The target is NtaB, an NADH-dependent FMN reductase from Vibrionaceae, or possibly one domain of it.

Target sequence: MSKDYKNALSCFATGVAVITTRHNNVDYGLTCSSFNSVSINPALVLWSLNHGSSTKAPIVESNGYTVSILAADQADLAMKFCLGDHEQRFEGVPVVRAPSGRAIIEGAIAWFDCELHESIPAGDHDIMLGHVQKYASKTGEGLVFERSRFGVVQHLVTS

Its site combines a largely hydrophobic patch (Met79, Leu83, Phe145, Phe150) with polar and charged residues, including Lys6, Asp85, His86, Arg89 and Arg149. The binder is an 84-residue helical minibinder.

Starting binder: MAVKFAITDDDLEEIREKLKEFGYDLDIESVRQWLILMAAAQGKTIEEFTDDDARKLLRNLADAPYQFEGPIEIILRALIELRR

Backbone model:
Amino acid sequence: MSKDYKNALSCFATGVAVITTRHNNVDYGLTCSSFNSVSINPALVLWSLNHGSSTKAPIVESNGYTVSILAADQADLAMKFCLGDHEQRFEGVPVVRAPSGRAIIEGAIAWFDCELHESIPAGDHDIMLGHVQKYASKTGEGLVFERSRFGVVQHLVTS
Amino acid sequence: MAVKFAITDDDLEEIREKLKEFGYDLDIESVRQWLILMAAAQGKTIEEFTDDDARKLLRNLADAPYQFEGPIEIILRALIELRR
Repeated sequence: MSKDYKNALSCFATGVAVITTRHNNVDYGLTCSSFNSVSINPALVLWSLNHGSSTKAPIVESNGYTVSILAADQADLAMKFCLGDHEQRFEGVPVVRAPSGRAIIEGAIAWFDCELHESIPAGDHDIMLGHVQKYASKTGEGLVFERSRFGVVQHLVTS
Repeated sequence: MAVKFAITDDDLEEIREKLKEFGYDLDIESVRQWLILMAAAQGKTIEEFTDDDARKLLRNLADAPYQFEGPIEIILRALIELRR
């Protein structure tokens, strides 16, 4: 059941993001595909964090996180922040700094610098509700994940 | 102790069939792409990828988004089984 269920979930095409935080001058980061908008006023976003993740404590202790929406050519970074060793995830990864001092993945097509608004237990994950303080975006193709494949958007054409 | 997998086209087909048993209908090129990306997470090419690498990735799986977890786990376990 759980593998069939996860496959069904993958039918909903998503972007791919790296969530970052910084605590005691150490950067932390993990990949997520659950990022979504919640509210405009106030500006709220969410994503889901596995209860077993070691990144929860630094997010809570620093009271926030930054979201980097990955570009189409950054699938390797998506995998590095998914499976790479925590101590080495940032090695060789170009970053720039959000106003909070948290890492933004260089080349990301958008980013959101968030204060942690609320952490809401929901089954085996927490909903990490963030209050967006600053954000930016740029022109570019986003990385997409759909049906267990990385891809890009092909916009609809009229003919 | 680390043994390179030396992944063949037959191995890719076995992995694809195992994925299909769990409801993942991926083609061979998608399976290859997953392996390329997983090896890259270890700083390696697919040709350099070893059983120690695969076991290490499995230990880190708890941080994976749950939509990624299925393919990663099935591919890595199938590959290890093919080489036991």

All the structures here, and every gain, loss or lack of change, come from calculation rather than experiment. Substitutions are always in the binder, and each variant is built on and compared with the best design so far.

Pro65→Glu is predicted to be deleterious. The loop proline rests against target Thr31, Cys32 and Cys82, while glutamate exchanges these for target Leu30. Losing the rigid ring and placing a charge in this uncharged spot may both be costly.

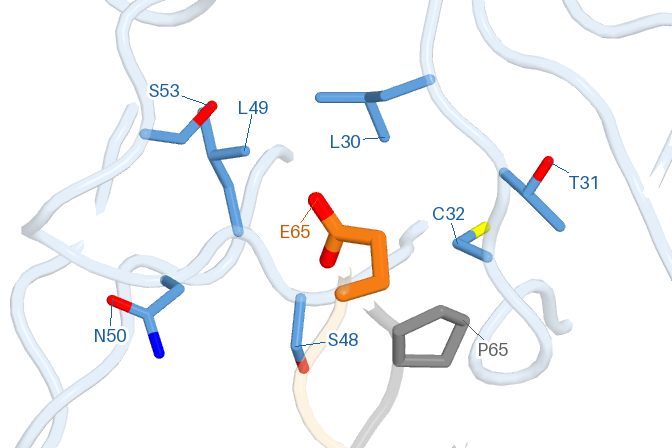
Pro65→Glu near target Leu30, Thr31 and Cys32, with the old side chain gray, the new one orange and target residues blue. Only one of the repeated predictions is pictured each time, with dashes for its possible hydrogen bonds; only those that persist from model to model count as bonds in the text.

Asp27→Glu, Ala62→Asp and Asp63→Asn together are predicted to be neutral. Glu27 gains a salt bridge to target Arg149, and position 62 still only grazes target Asn50. Asn63 keeps the hydrogen bond to target His86 but gives up the one to Ser53 and the salt bridge to Arg89. Gains and losses may cancel.

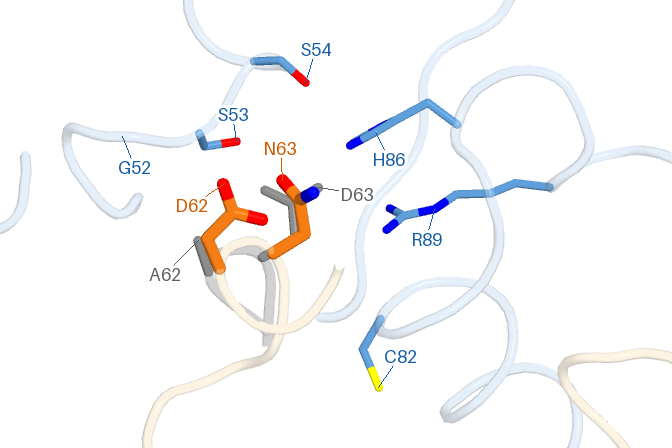
Asp63→Asn and Ala62→Asp near target Ser53, His86 and Arg89.

With Asp63→Met, predicted affinity is lower. Methionine cannot reproduce aspartate's polar bonds to target Ser53, His86 and Arg89, and it finds almost no packing to compensate.

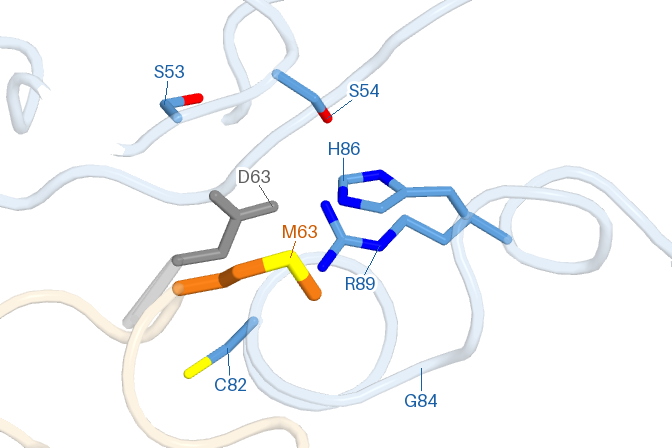
Asp63→Met near target Ser53, Cys82, His86 and Arg89.

The combination of Ala6→Pro, Ile7→Leu and Val31→Ile leaves predicted affinity about the same. These positions, two in a loop and one in helix 2, have no lasting contact with the target before or after.

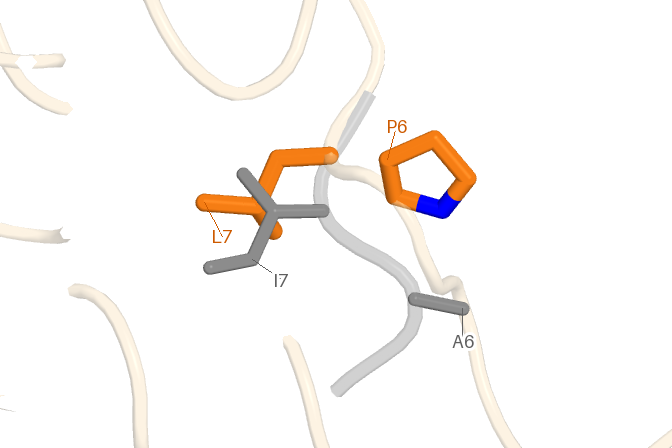
Ala6→Pro and Ile7→Leu, with the old binder overlaid on the new pose and no target residue close enough to draw.

The calculation is indifferent to Asn60→Ala. This helix 3 asparagine lies against target Leu83 and hydrogen-bonds to its backbone and to Asp85. Alanine loses those bonds, so they appear dispensable, perhaps because water can satisfy the same groups.

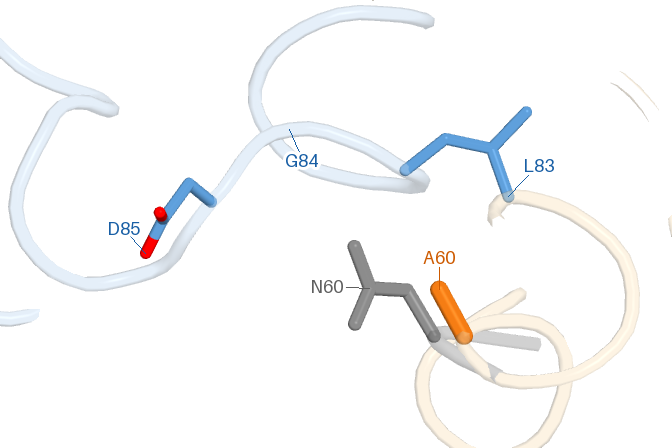
Asn60→Ala near target Leu83, Gly84 and Asp85.

Asp25→Pro is expected to have little effect on affinity. This loop position goes from brushing target Arg149 to forming a backbone hydrogen bond with it, but binder Tyr24 and Ile74 lose their packing on target Asn7 and Lys3, respectively.

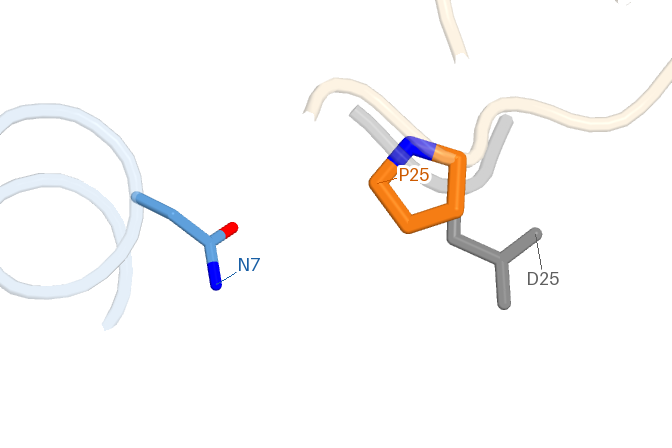
Asp25→Pro near target Asn7.

The Trp34→Ile variant is expected to be a weaker binder. From helix 2, tryptophan covers target Met79, Phe145, Ser148 and Phe150 and hydrogen-bonds to the Ser148 backbone. Isoleucine scarcely reaches Ser148, which suggests that hydrophobicity without the indole's length and hydrogen-bond donor is insufficient.

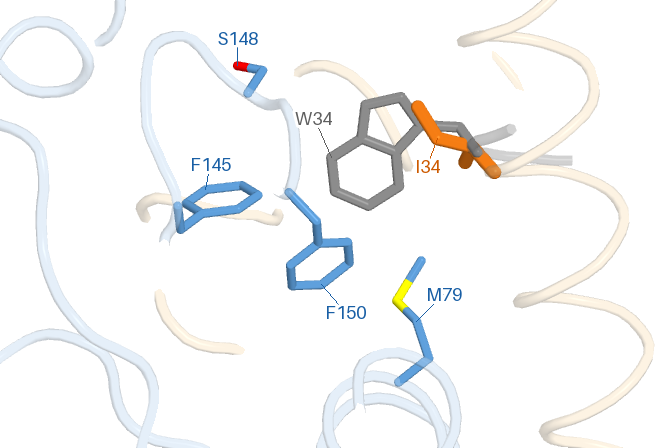
Trp34→Ile near target Met79, Phe145, Ser148 and Phe150.

Met38→Trp is strongly disfavored by the calculation. Methionine, also in helix 2, only skims target Met79 and Leu83, whereas tryptophan packs against both. The contacts do not explain so large a loss, though the indole may be too bulky here.

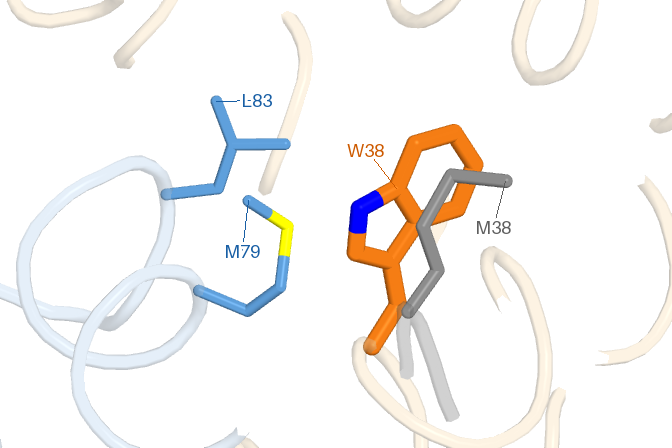
Met38→Trp near target Met79 and Leu83.

Lys56→Arg, Leu58→Gln and Ala62→Pro, all in helix 3, are predicted to be neutral as a set. Arginine preserves the salt bridge to target Asp85, position 58 stays clear of the target, and position 62 remains marginal to target Asn50.

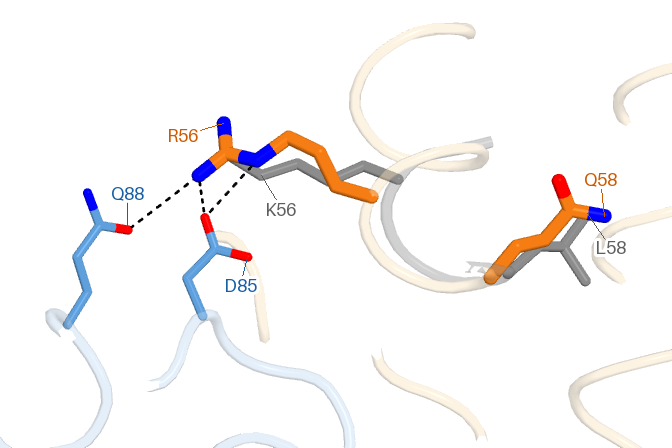
Lys56→Arg and Leu58→Gln, with target Asp85 and Gln88.

Asp63→Leu is expected to reduce affinity. Leucine leans on target Gly52 and abandons the bonds to Ser53, His86 and Arg89. Both hydrophobic replacements fare worse, while the variant containing asparagine holds level, so this position probably needs polarity more than charge.

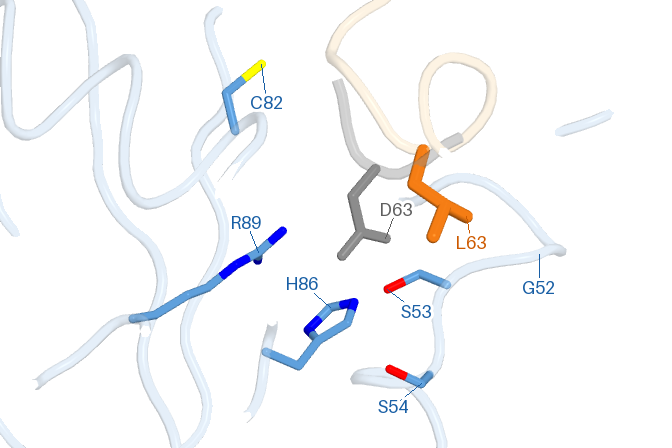
Asp63→Leu near target Gly52, Ser53, His86 and Arg89.

Combining Met38→Ala, Ala62→Ile and Glu69→Asp gives a lower predicted affinity. Positions 38 and 62 lose their faint target contacts, while Asp69 retains the salt bridge to target Lys6. The bridge between binder Lys56 and target Asp85 also disappears. No single substitution can be blamed.

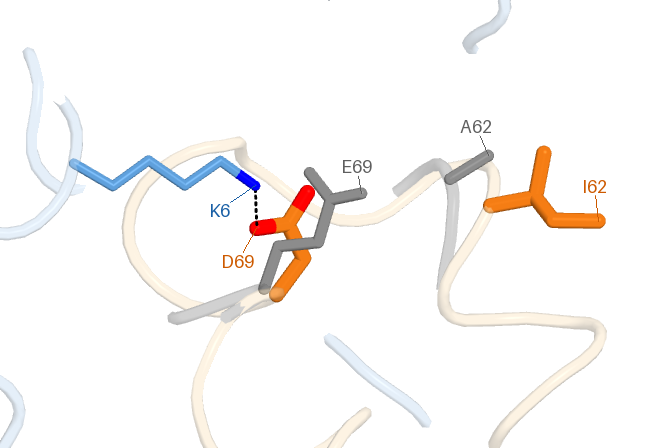
Ala62→Ile and Glu69→Asp, with target Lys6.

Phe22→His makes no appreciable difference to predicted affinity. The helix 1 phenylalanine lies against target Lys3, and histidine only brushes Lys3 and Asn7. That packing seems to contribute little.

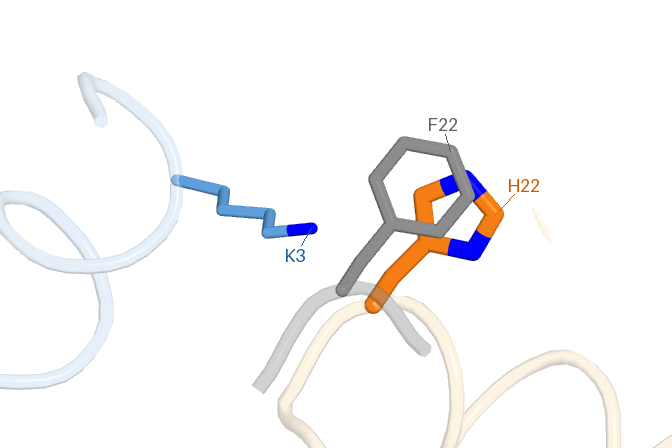
Phe22→His near target Lys3.

A variant with Lys56→Arg, Ala62→Leu and Phe68→Leu is predicted to be deleterious. Arg56 touches target Asp85 without a salt bridge, and Leu62 meets target Gly52. In helix 4, Phe68 contacts target Thr31, Phe145 and Phe150, but leucine keeps only Phe145. An underfilled pocket is a plausible cause, although the substitution is not tested alone.

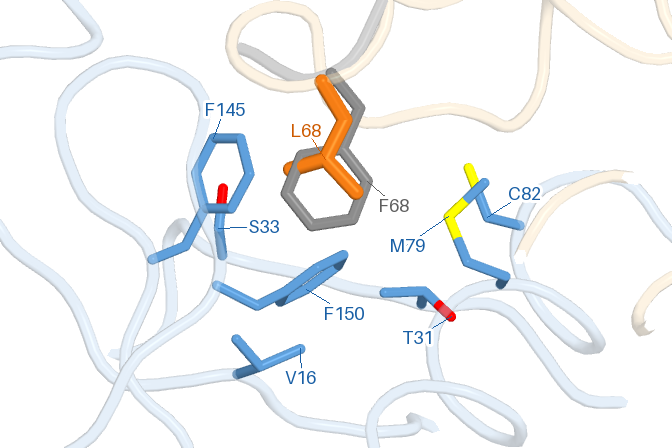
Phe68→Leu near target Thr31, Phe145 and Phe150.

Leu37→Glu is disfavored by the calculation. This helix 2 leucine sits on target Ala75, Met79 and Phe150. Glutamate loses Phe150, as does the binder's neighboring Trp34, and probably pays a desolvation penalty for bringing a charge onto a nonpolar surface.

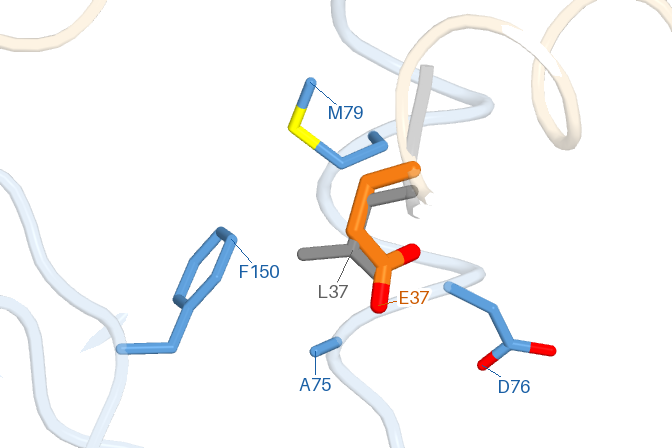
Leu37→Glu near target Ala75, Asp76, Met79 and Phe150.

Glu69→Gln is expected to enhance affinity, and it is carried forward into a new best design so far. In helix 4, the salt bridge to target Lys6 becomes a hydrogen bond. Meanwhile, binder Met38 settles onto target Met79 and binder Ala64 and Phe68 onto target Cys82, while the bonds to target Asp85 are lost. The neutral amide may be cheaper to desolvate, but the contacts give no clear explanation.

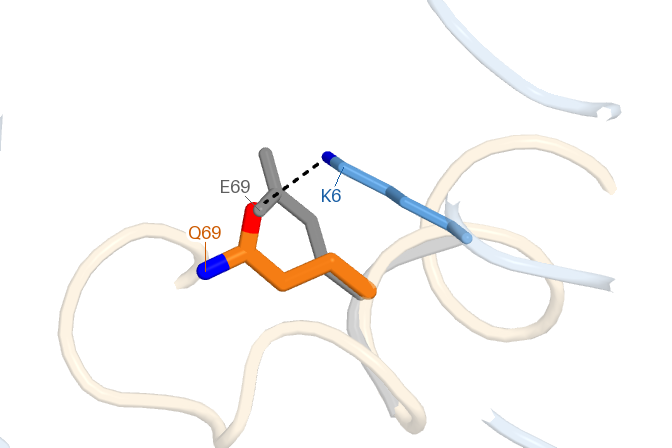
Glu69→Gln near target Lys6.

On this new background, Ser30→Val is predicted to be neutral. The helix 2 serine hydrogen-bonds to target Arg149, and valine packs against that arginine instead, apparently an even trade.

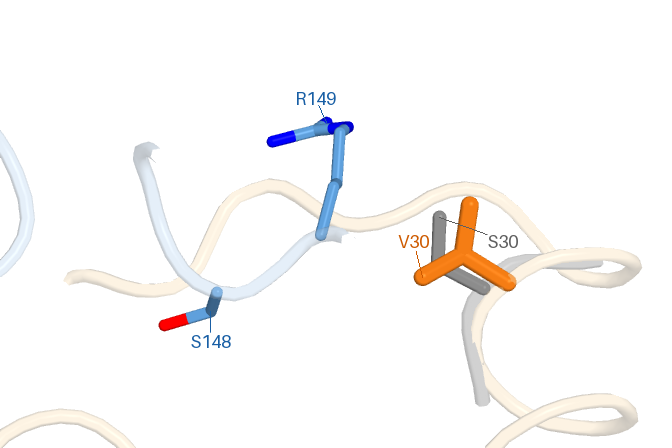
Ser30→Val near target Ser148 and Arg149.

With Leu37→Phe, Ala62→Leu and Glu73→Asp, the design is expected to be a weaker binder. Phe37 keeps target Ala75, Met79 and Phe150 but loses Asp76, which leucine reaches in this background. Positions 62 and 73 make little or no target contact. Binder Met38 loses target Met79 and binder Phe68 loses target Thr31, so the ring may disturb nearby packing, though its effect is not isolated.

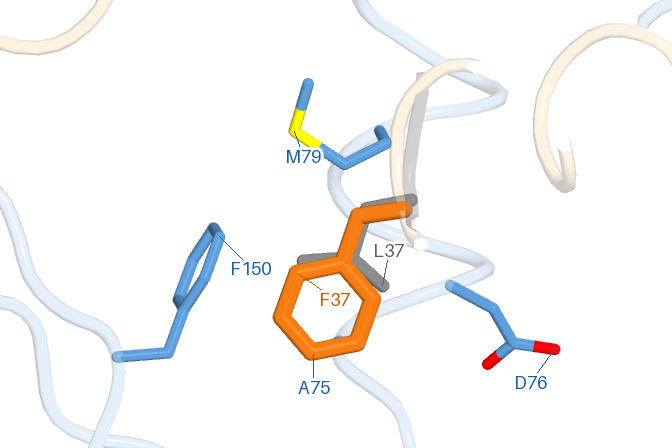
Leu37→Phe near target Ala75, Asp76, Met79 and Phe150.

Ser30→Asp, Met38→Phe and Phe68→Trp together are predicted to be beneficial, and all three are kept. Asp30 replaces a hydrogen bond to target Arg149 with a salt bridge. Phe38 retains the packing on target Met79 and Leu83, with a smaller ring than the disfavored tryptophan at that position. Trp68 keeps target Val16, Thr31, Cys82, Phe145 and Phe150, extends to Ala78 and Met79, and hydrogen-bonds to Ser33. Fuller packing and better charge pairing could both help, and the credit cannot be divided.

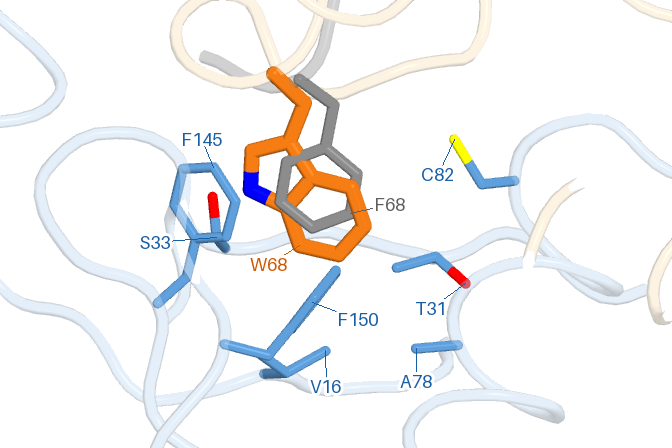
Phe68→Trp near target Val16, Thr31, Ser33, Ala78, Cys82, Phe145 and Phe150.

That variant is the best overall, carrying Ser30→Asp, Met38→Phe, Phe68→Trp and Glu69→Gln. Its predicted affinity is much higher than the starting design's, and its interface is modelled with confidence.

Final binder: MAVKFAITDDDLEEIREKLKEFGYDLDIEDVRQWLILFAAAQGKTIEEFTDDDARKLLRNLADAPYQWQGPIEIILRALIELRR

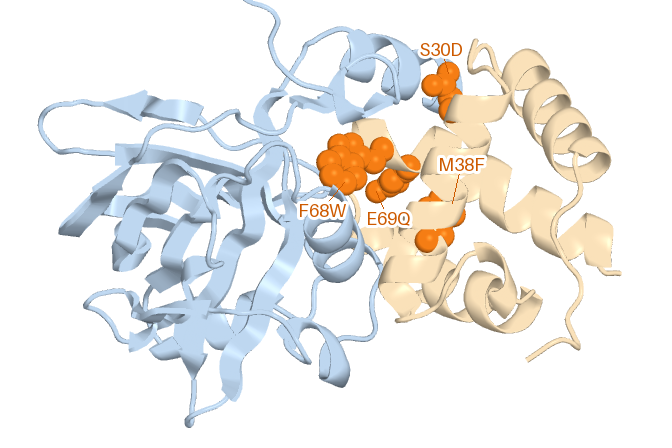
The final complex, with the target pale blue, the binder pale orange and side chains that differ from the start as orange spheres.

For this target, the predictions favor a well-fitted hydrophobic cover over Met79, Leu83, Phe145 and Phe150. On the binder, that means tryptophan at 34, leucine at 37, a large aromatic at 68 and methionine or phenylalanine at 38, with proline at 65 beside target Cys32. Around that core, they favor a polar side chain at 63 facing target His86 and Arg89, and a neutral amide at 69 facing target Lys6. Aspartate at 30 complements target Arg149, though its support, like that for binder Phe38 and Trp68, comes only from a combined variant. Binder positions 22, 25 and 60 tolerate the substitutions tried.

The calculations argue against shrinking binder Trp34, placing glutamate at 37 or 65, making 63 hydrophobic and, most strongly, putting tryptophan at 38. Leucine at 68 and phenylalanine at 37 are also suspect, although each appears only alongside other substitutions.